User: The target is the snake venom metalloproteinase kistomin: QQQESPQAKVYLVIVADKSMVDKHNGNIKKIEEQGHQMVNTMNECYRPMGIIIIMAGIECWTTNDFFEVKSSAKETLYSFAKWRVEDLSKRKPHNDAQFLTNKDFDGNTVGLAFVGGICNEKYCAGVVQDHTKVPLLMAITMGHEIGHNLGMEHDEANCKCKACVMAPEVNNNPTKKFSDCSRNYYQKFLKDRKPECLFKKP

The starting minibinder is: GAEKYRRPNYRFRLRREGGRAILIITFYNDDGDEYVEEYELDIDLEEVKGLSDVELEEFMMRKVMEFLQ

In silico complex, binder last:
């Protein structure tokens, strides 16, 4: 009975702001290398879920930011989501966009994303602070935000995974997989929202 | 709604001065916006000699985890 299970595809654009470019003294190739490394690592976690992240583009803001990047992650997320609708969506096919910044968000926040926002024109977005030099942790951070866009909520104590991707806090010794809780959230999201953009090209 | 992803209530960095290596660990309150306390740990310079930036950060993370236990 099982219907053919097509692989879900997240066509991702990573947008790195001026602070990222300045961090690398204008050498955007380092940012591009980081982006490709993050996608490769995220796919180690995502492929067992039946999801593949496809790099649809990396955009670096070399001269000016297109909006004010604030220490409030919430304000930054909404500004990024608005800019994505008004600008990026008109020129680069994608179904998810992640903002990568060197700005230090208020408090301990290192990322913020709309839950269940993928395939929604307004909310297929997250913001990510480049908070560590450890490539695995950055890949997990962005993977965490994409997980939220895919309908996943945070792991809870009963998820039997202490440091999986959707743990509510960064773990310096992470487990490179999604918990059963994440799998259940994602399957419920697929059933409830029928996010068809995951199964066709943008 | 949007959900936040958080890091722990501490930061760390290495300071090299006068042939010494010092791991500085800075703690903040639960909200992450108020400075609470700072510790300095002497590190054997030979343990960090020759490490890449990534290897060094991983080394420091291990030392911080040991300190927190």
């Amino acid at each position: 009975q099982q219907q053919e299970s097509p692989q879900a595809k997240v066509y991702l654009v990573i947008v790195a702001d001026k602070s990222m470019v300045d961090k690398h003294n204008g050498n955007i190739k380092k940012i591009e290398e980081q982006g490709h490394q993050m996608v490769n690592t995220m796919n180690e976690c995502y492929r067992p879920m039946g999801i593949i992240i496809i790099m649809a583009g990396i955009e670096c803001w070399t001269t000016n930011d297109f909006f004010e990047v604030k220490s409030s992650a919430k304000e930054t997320l909404y500004s990024f989501a608005k800019w994505r609708v008004e600008d990026l969506s008109k020129r680069k096919p994608h179904n998810d966009a992640q903002f990568l910044t060197n700005k230090d968000f208020d408090g301990n926040t290192v990322g913020l994303a709309f839950v269940g926002g993928i395939c929604n024109e307004k909310y297929c977005a997250g913001v990510v602070q480049d908070h560590t030099k450890v490539p695995l942790l950055m890949a997990i951070t962005m993977g965490h935000e994409i997980g939220h866009n895919l309908g996943m909520e945070h792991d809870e104590a009963n998820c039997k995974c202490k440091a999986c991707v959707m743990a509510p806090e960064v773990n310096n010794n992470p487990t490179k997989k999604f918990s059963d809780c994440s799998r259940n959230y994602y399957q419920k999201f697929l059933k409830d929202r029928k996010p068809e953009c995951l199964f066709k090209k943008p | 709604g949007a959900e936040k992803y958080r890091r722990p209530n501490y930061r760390f960095r290495l300071r090299r001065e006068g042939g010494r290596a010092i791991l500085i660990i800075t703690f903040y309150n639960d909200d992450g916006d108020e400075y609470v306390e700072e510790y300095e740990l002497d590190i054997d310079l030979e343990e960090v000699k020759g490490l890449s930036d990534v290897e060094l950060e991983e080394f420091m993370m291990r030392k911080v985890m040991e300190f927190l236990q």

Reply: The structures and binding effects here, however plausible, are predictions rather than measurements.

User: The binder's loop residue R7 forms a salt bridge with target D104 and touches N108, V110 and V170. Does R7T reduce affinity?

Reply: Yes, predicted affinity falls sharply, and the variant has no reliable bound position. Threonine is short and uncharged, so it probably replaces neither arginine's salt bridge nor its reach.

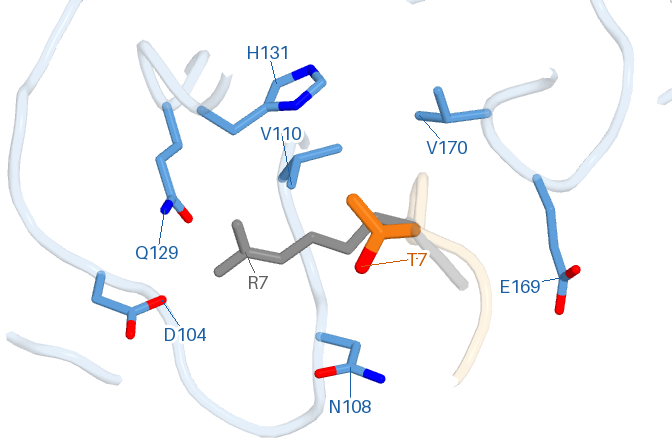
R7T with the old side chain gray, the new one orange, and target residues including D104, N108, V110 and V170 blue. The close-ups each come from a single predicted structure, whose polar contacts are dashed; the text follows the consensus of the predictions, so the two can differ.

User: In the binder's first strand, E3 touches target V115, H148 and H154, and R6 meets N108 and V170. Its helix residue M61 contacts target V134, L137 and N172. Any binding benefit from E3K, R6D and M61F?

Reply: None. They are a large predicted liability, leaving the pose uncertain. Two charge reversals may unsettle the strand, but their effect cannot be separated from that of M61F.

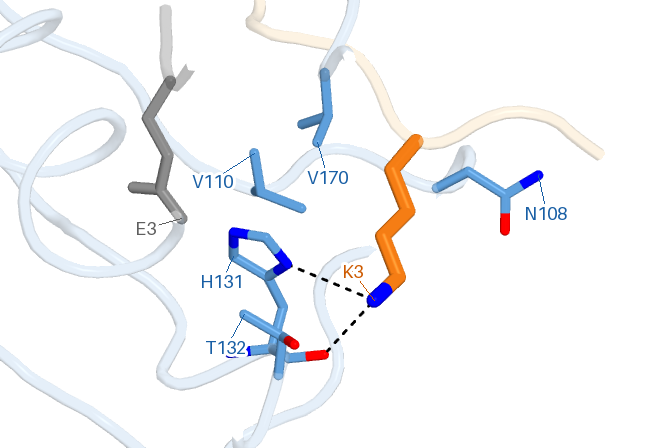
E3K with target N108, V110 and H131, the old binder overlaid on the new pose.

User: Binder G32, in a loop, grazes target G107 and N108. What's the binding outcome of G32D?

Reply: A predicted reduction. D32 makes no lasting contact, and hydrogen bonds to target H154 and N108 disappear elsewhere. The loop may need glycine's flexibility, though local contacts don't explain the loss.

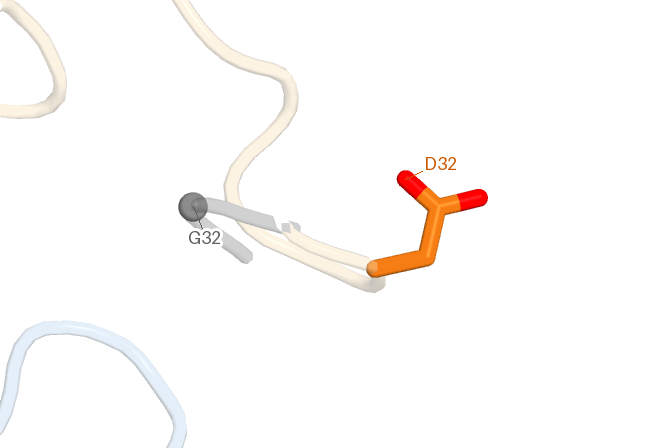
G32D, the old binder overlaid on the new pose, with no target residue close enough to draw.

User: Binder E3 also pairs with target A113 through the backbone, while binder loop residue P8 skims target N108 and V170. Do E3S and P8N reduce affinity?

Reply: Yes, computed affinity decreases. S3 keeps the pairing and hydrogen-bonds to target H148 but loses V115 and H154, while binder N8 stays peripheral. A shorter side chain or the loss of proline's rigidity could be responsible.

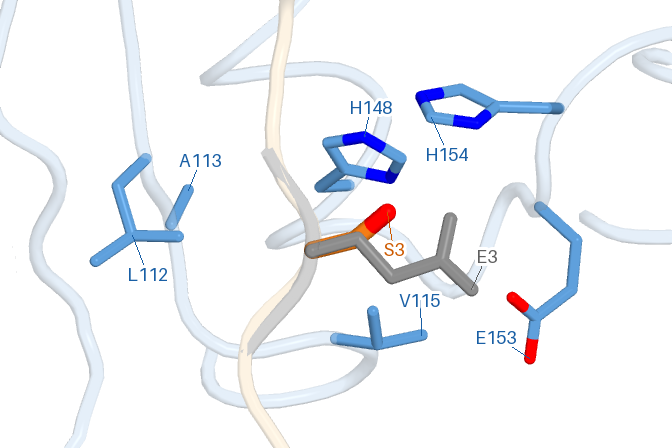
E3S with target A113, V115, H148 and H154.

User: Binder Y10, in the second strand, brushes target N172, and binder loop residue D31 brushes target G107 and N108. Any benefit from Y10G and D31Q?

Reply: None. Predicted binding is far worse, with no dependable pose. Such faint contacts don't explain that. Glycine might destabilize the strand, but neither swap is tested alone.

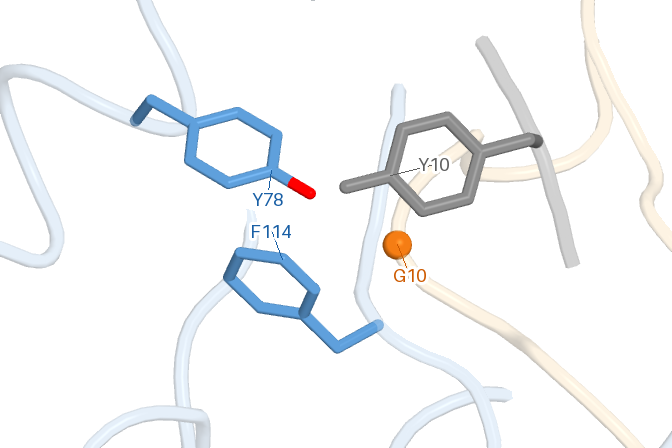
Y10G with target Y78 and F114, the old binder overlaid on the new pose.

User: What's the outcome of M61I, where the binder's methionine rests against target V134, L137 and N172?

Reply: A predicted improvement, and this variant becomes the template, the design that further swaps build on. I61 retains only target N172, while binder E57 settles against target T132. The compact, less flexible isoleucine may help seat the helix.

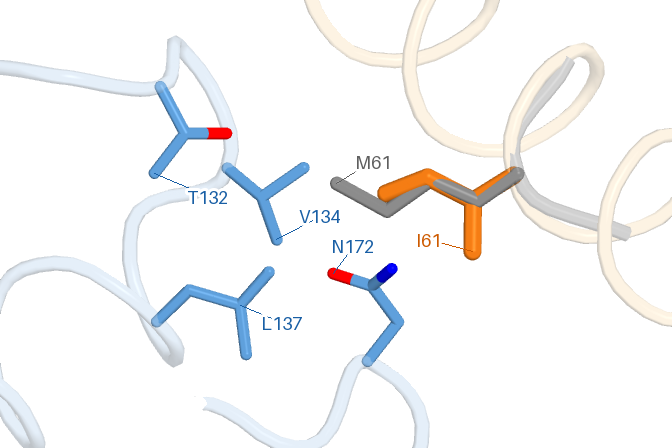
M61I with target T132, V134, L137 and N172.

User: In that binder helix, D53 forms a salt bridge with target K133, and V54 leans on target P135. Do D53Q and V54F reduce affinity?

Reply: Yes, expected affinity drops far below the template's, and the binder's placement is unclear. Losing the charge, crowding P135 with a ring, or both could dislodge the helix.

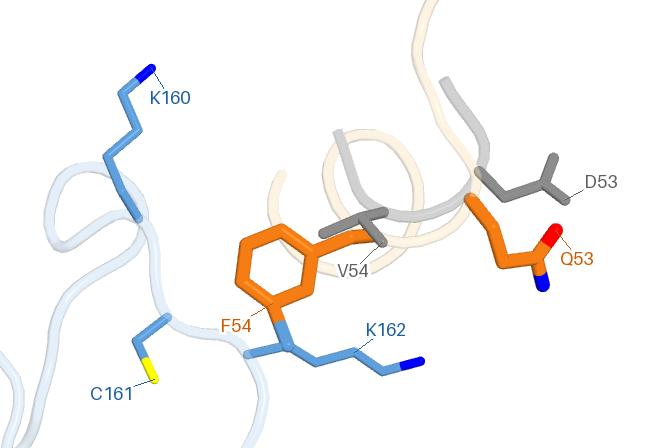
V54F and D53Q with target K160, C161 and K162, the old binder overlaid on the new pose.

User: Binder E3 meets target A113, V115 and H148. Its strand neighbour Y5 nestles among target V110, G111, T141, H144 and P168 to V170, while binder loop residue Y35 has no steady partner. Any benefit from E3Y, Y5F and Y35L?

Reply: None. The combination is a predicted liability. F5 keeps the same neighbours, while Y3 hydrogen-bonds to target E153 but gives up the A113 backbone pairing. No single swap can be blamed from this variant.

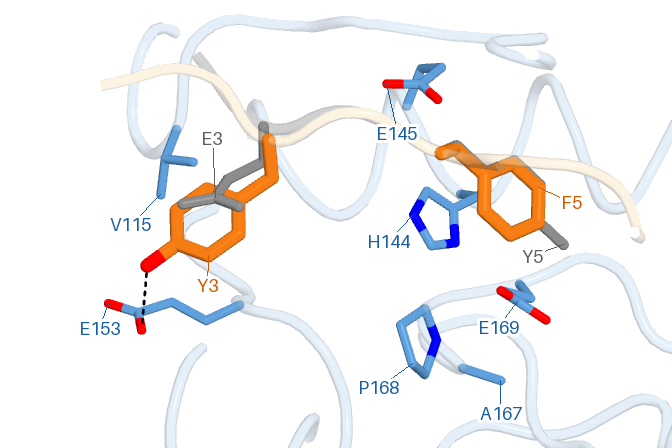
Y5F and E3Y with target V115, H144, E153 and P168.

User: What's the outcome of that same E3Y with A21P, at a third-strand binder position off the interface?

Reply: No meaningful predicted shift, so the template stays. Y3 again trades the bond with target A113 for one with E153, and lies against V115, H148 and H154. The trade may be even, which suggests Y5F or Y35L drives the previous loss.

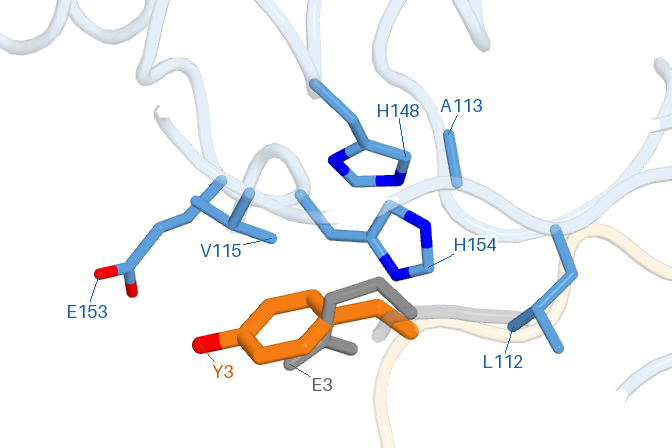
E3Y with target A113, V115, H148, E153 and H154.

User: Binder Y39, in the fourth strand, has no consistent target contact. Does Y39H reduce affinity?

Reply: No, modelled affinity seems steady, and the swap is not kept. H39 also stays clear of the target, which probably explains the indifference.

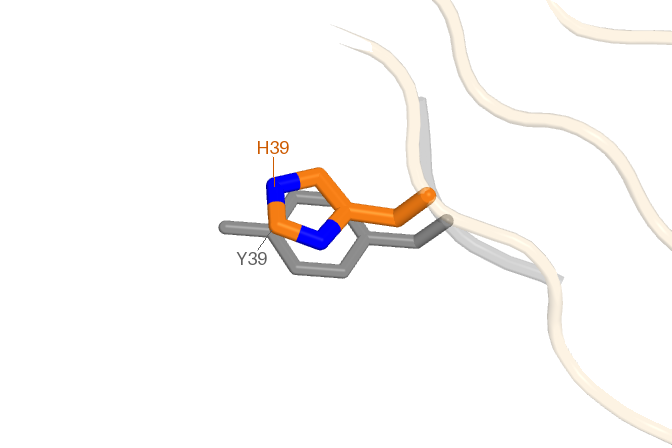
Y39H, with no target residue close enough to draw.

User: Binder K4, in the first strand, touches target L112 and makes a backbone hydrogen bond to H154. Any benefit from K4V together with G32D, in the loop beside target N108?

Reply: None. Binding is predicted to weaken. V4 contacts target T109 and L112 without the H154 bond, and binder D32 meets target N108 close to the acidic D104. Repulsion may contribute, and since G32D hurts alone, K4V need not be at fault.

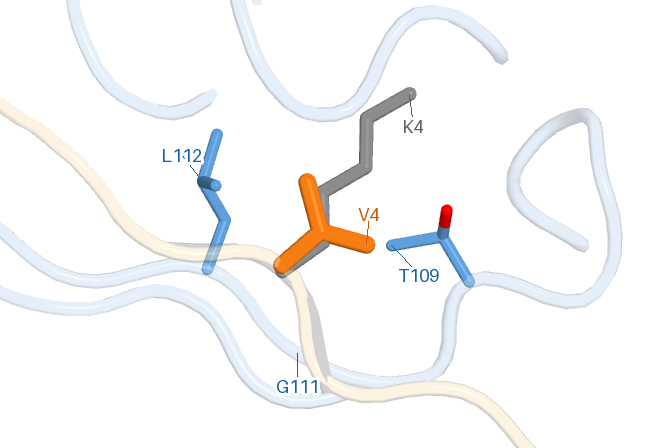
K4V with target T109, G111 and L112.

User: On the binder, A21 is off the interface, loop residue D30 grazes target N108, and helix residue E58 lies against target V134. What's the outcome of A21P, D30E and E58L?

Reply: A predicted improvement, and all three enter the template. L58 keeps the V134 contact, while binder E30 and D31 gain backbone hydrogen bonds to target N108. Leucine plausibly suits a nonpolar valine better than glutamate does, but the loop may matter as much, and no swap is isolated.

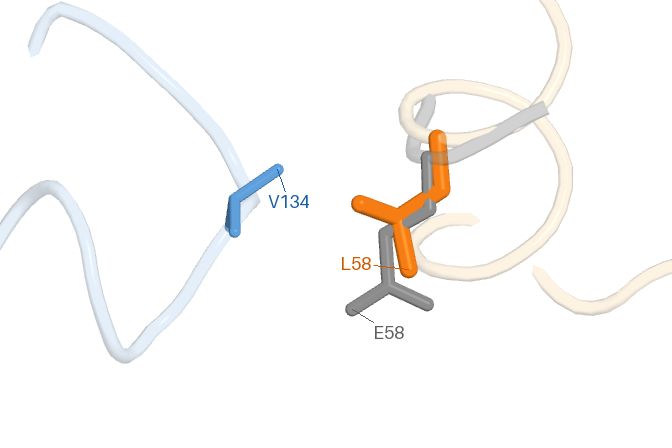
E58L with target V134.

User: Binder Y5 fills the pocket around target T141 and H144 and pairs with the backbone of V110 and G111. Does Y5M reduce affinity?

Reply: No, predicted affinity holds, and the template keeps tyrosine. M5 preserves the pairing and still touches target V110, T141, H144 and V170. Binder R6 gains a salt bridge to target E169 as binder R7 loses its own. The pocket apparently accepts a flexible hydrophobic chain with neither ring nor hydroxyl.

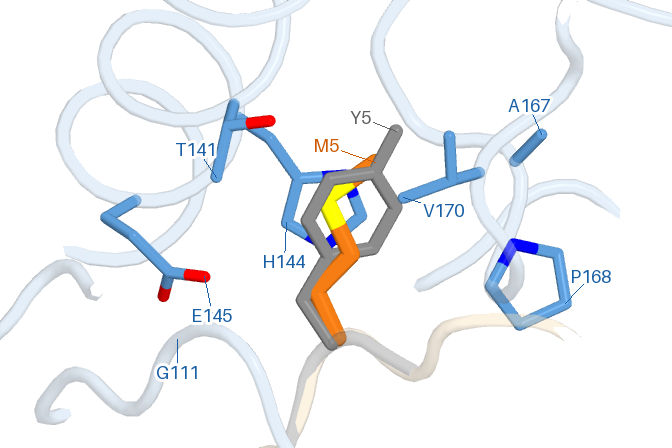
Y5M with target G111, T141, H144 and V170.

User: Binder V36, in the fourth strand, has no regular target partner, and binder D53 pairs with target K133. Any benefit from V36L and D53E?

Reply: Yes, a predicted benefit, and both are kept. L36 remains off the interface and E53 only brushes K133, while binder R6 gains contact with target P168 and E169. Contacts at the swapped positions don't explain the gain; a subtle change in the binder's fold or seating might.

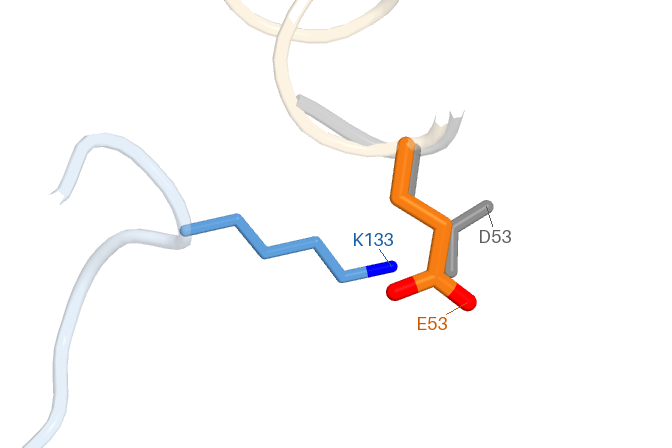
D53E with target K133.

User: Which design comes out best?

Reply: The one carrying A21P, D30E, V36L, D53E, E58L and M61I. It has a confidently modelled interface and is predicted to bind far better than the start: GAEKYRRPNYRFRLRREGGRPILIITFYNEDGDEYLEEYELDIDLEEVKGLSEVELELFMIRKVMEFLQ

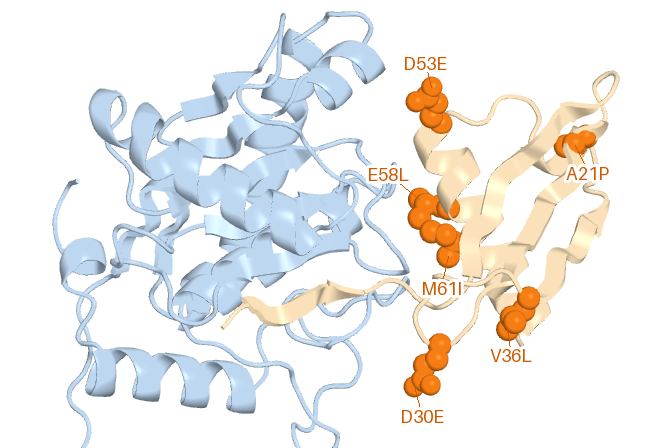
The final complex, with the target pale blue, the binder pale orange and the changed side chains as orange spheres.

User: What does this target want from a binder?

Reply: The predictions favor an extended N-terminal segment whose backbone pairs with target N108, V110, G111, A113, V115 and V170. Along it, binder position 3 accepts glutamate or tyrosine against target H148, and position 5 takes tyrosine or methionine in the pocket by target T141 and H144. Arginines at binder positions 6, 7 and 11 meet target E169 and D104, with the clearest evidence for R7.

They also favor a helix presenting modest aliphatic side chains, V54, L58 and I61, to target P135, V134 and N172, with binder E57 hydrogen-bonding to target T132. The binder loop at 30 and 31 adds backbone bonds to target N108.

They argue against a short, neutral replacement for binder R7 and against aspartate at 32. Charge reversals at 3 and 6, serine at 3, glycine at 10, and a neutral 53 beside a bulky 54 also look risky, though each appears only in combined swaps.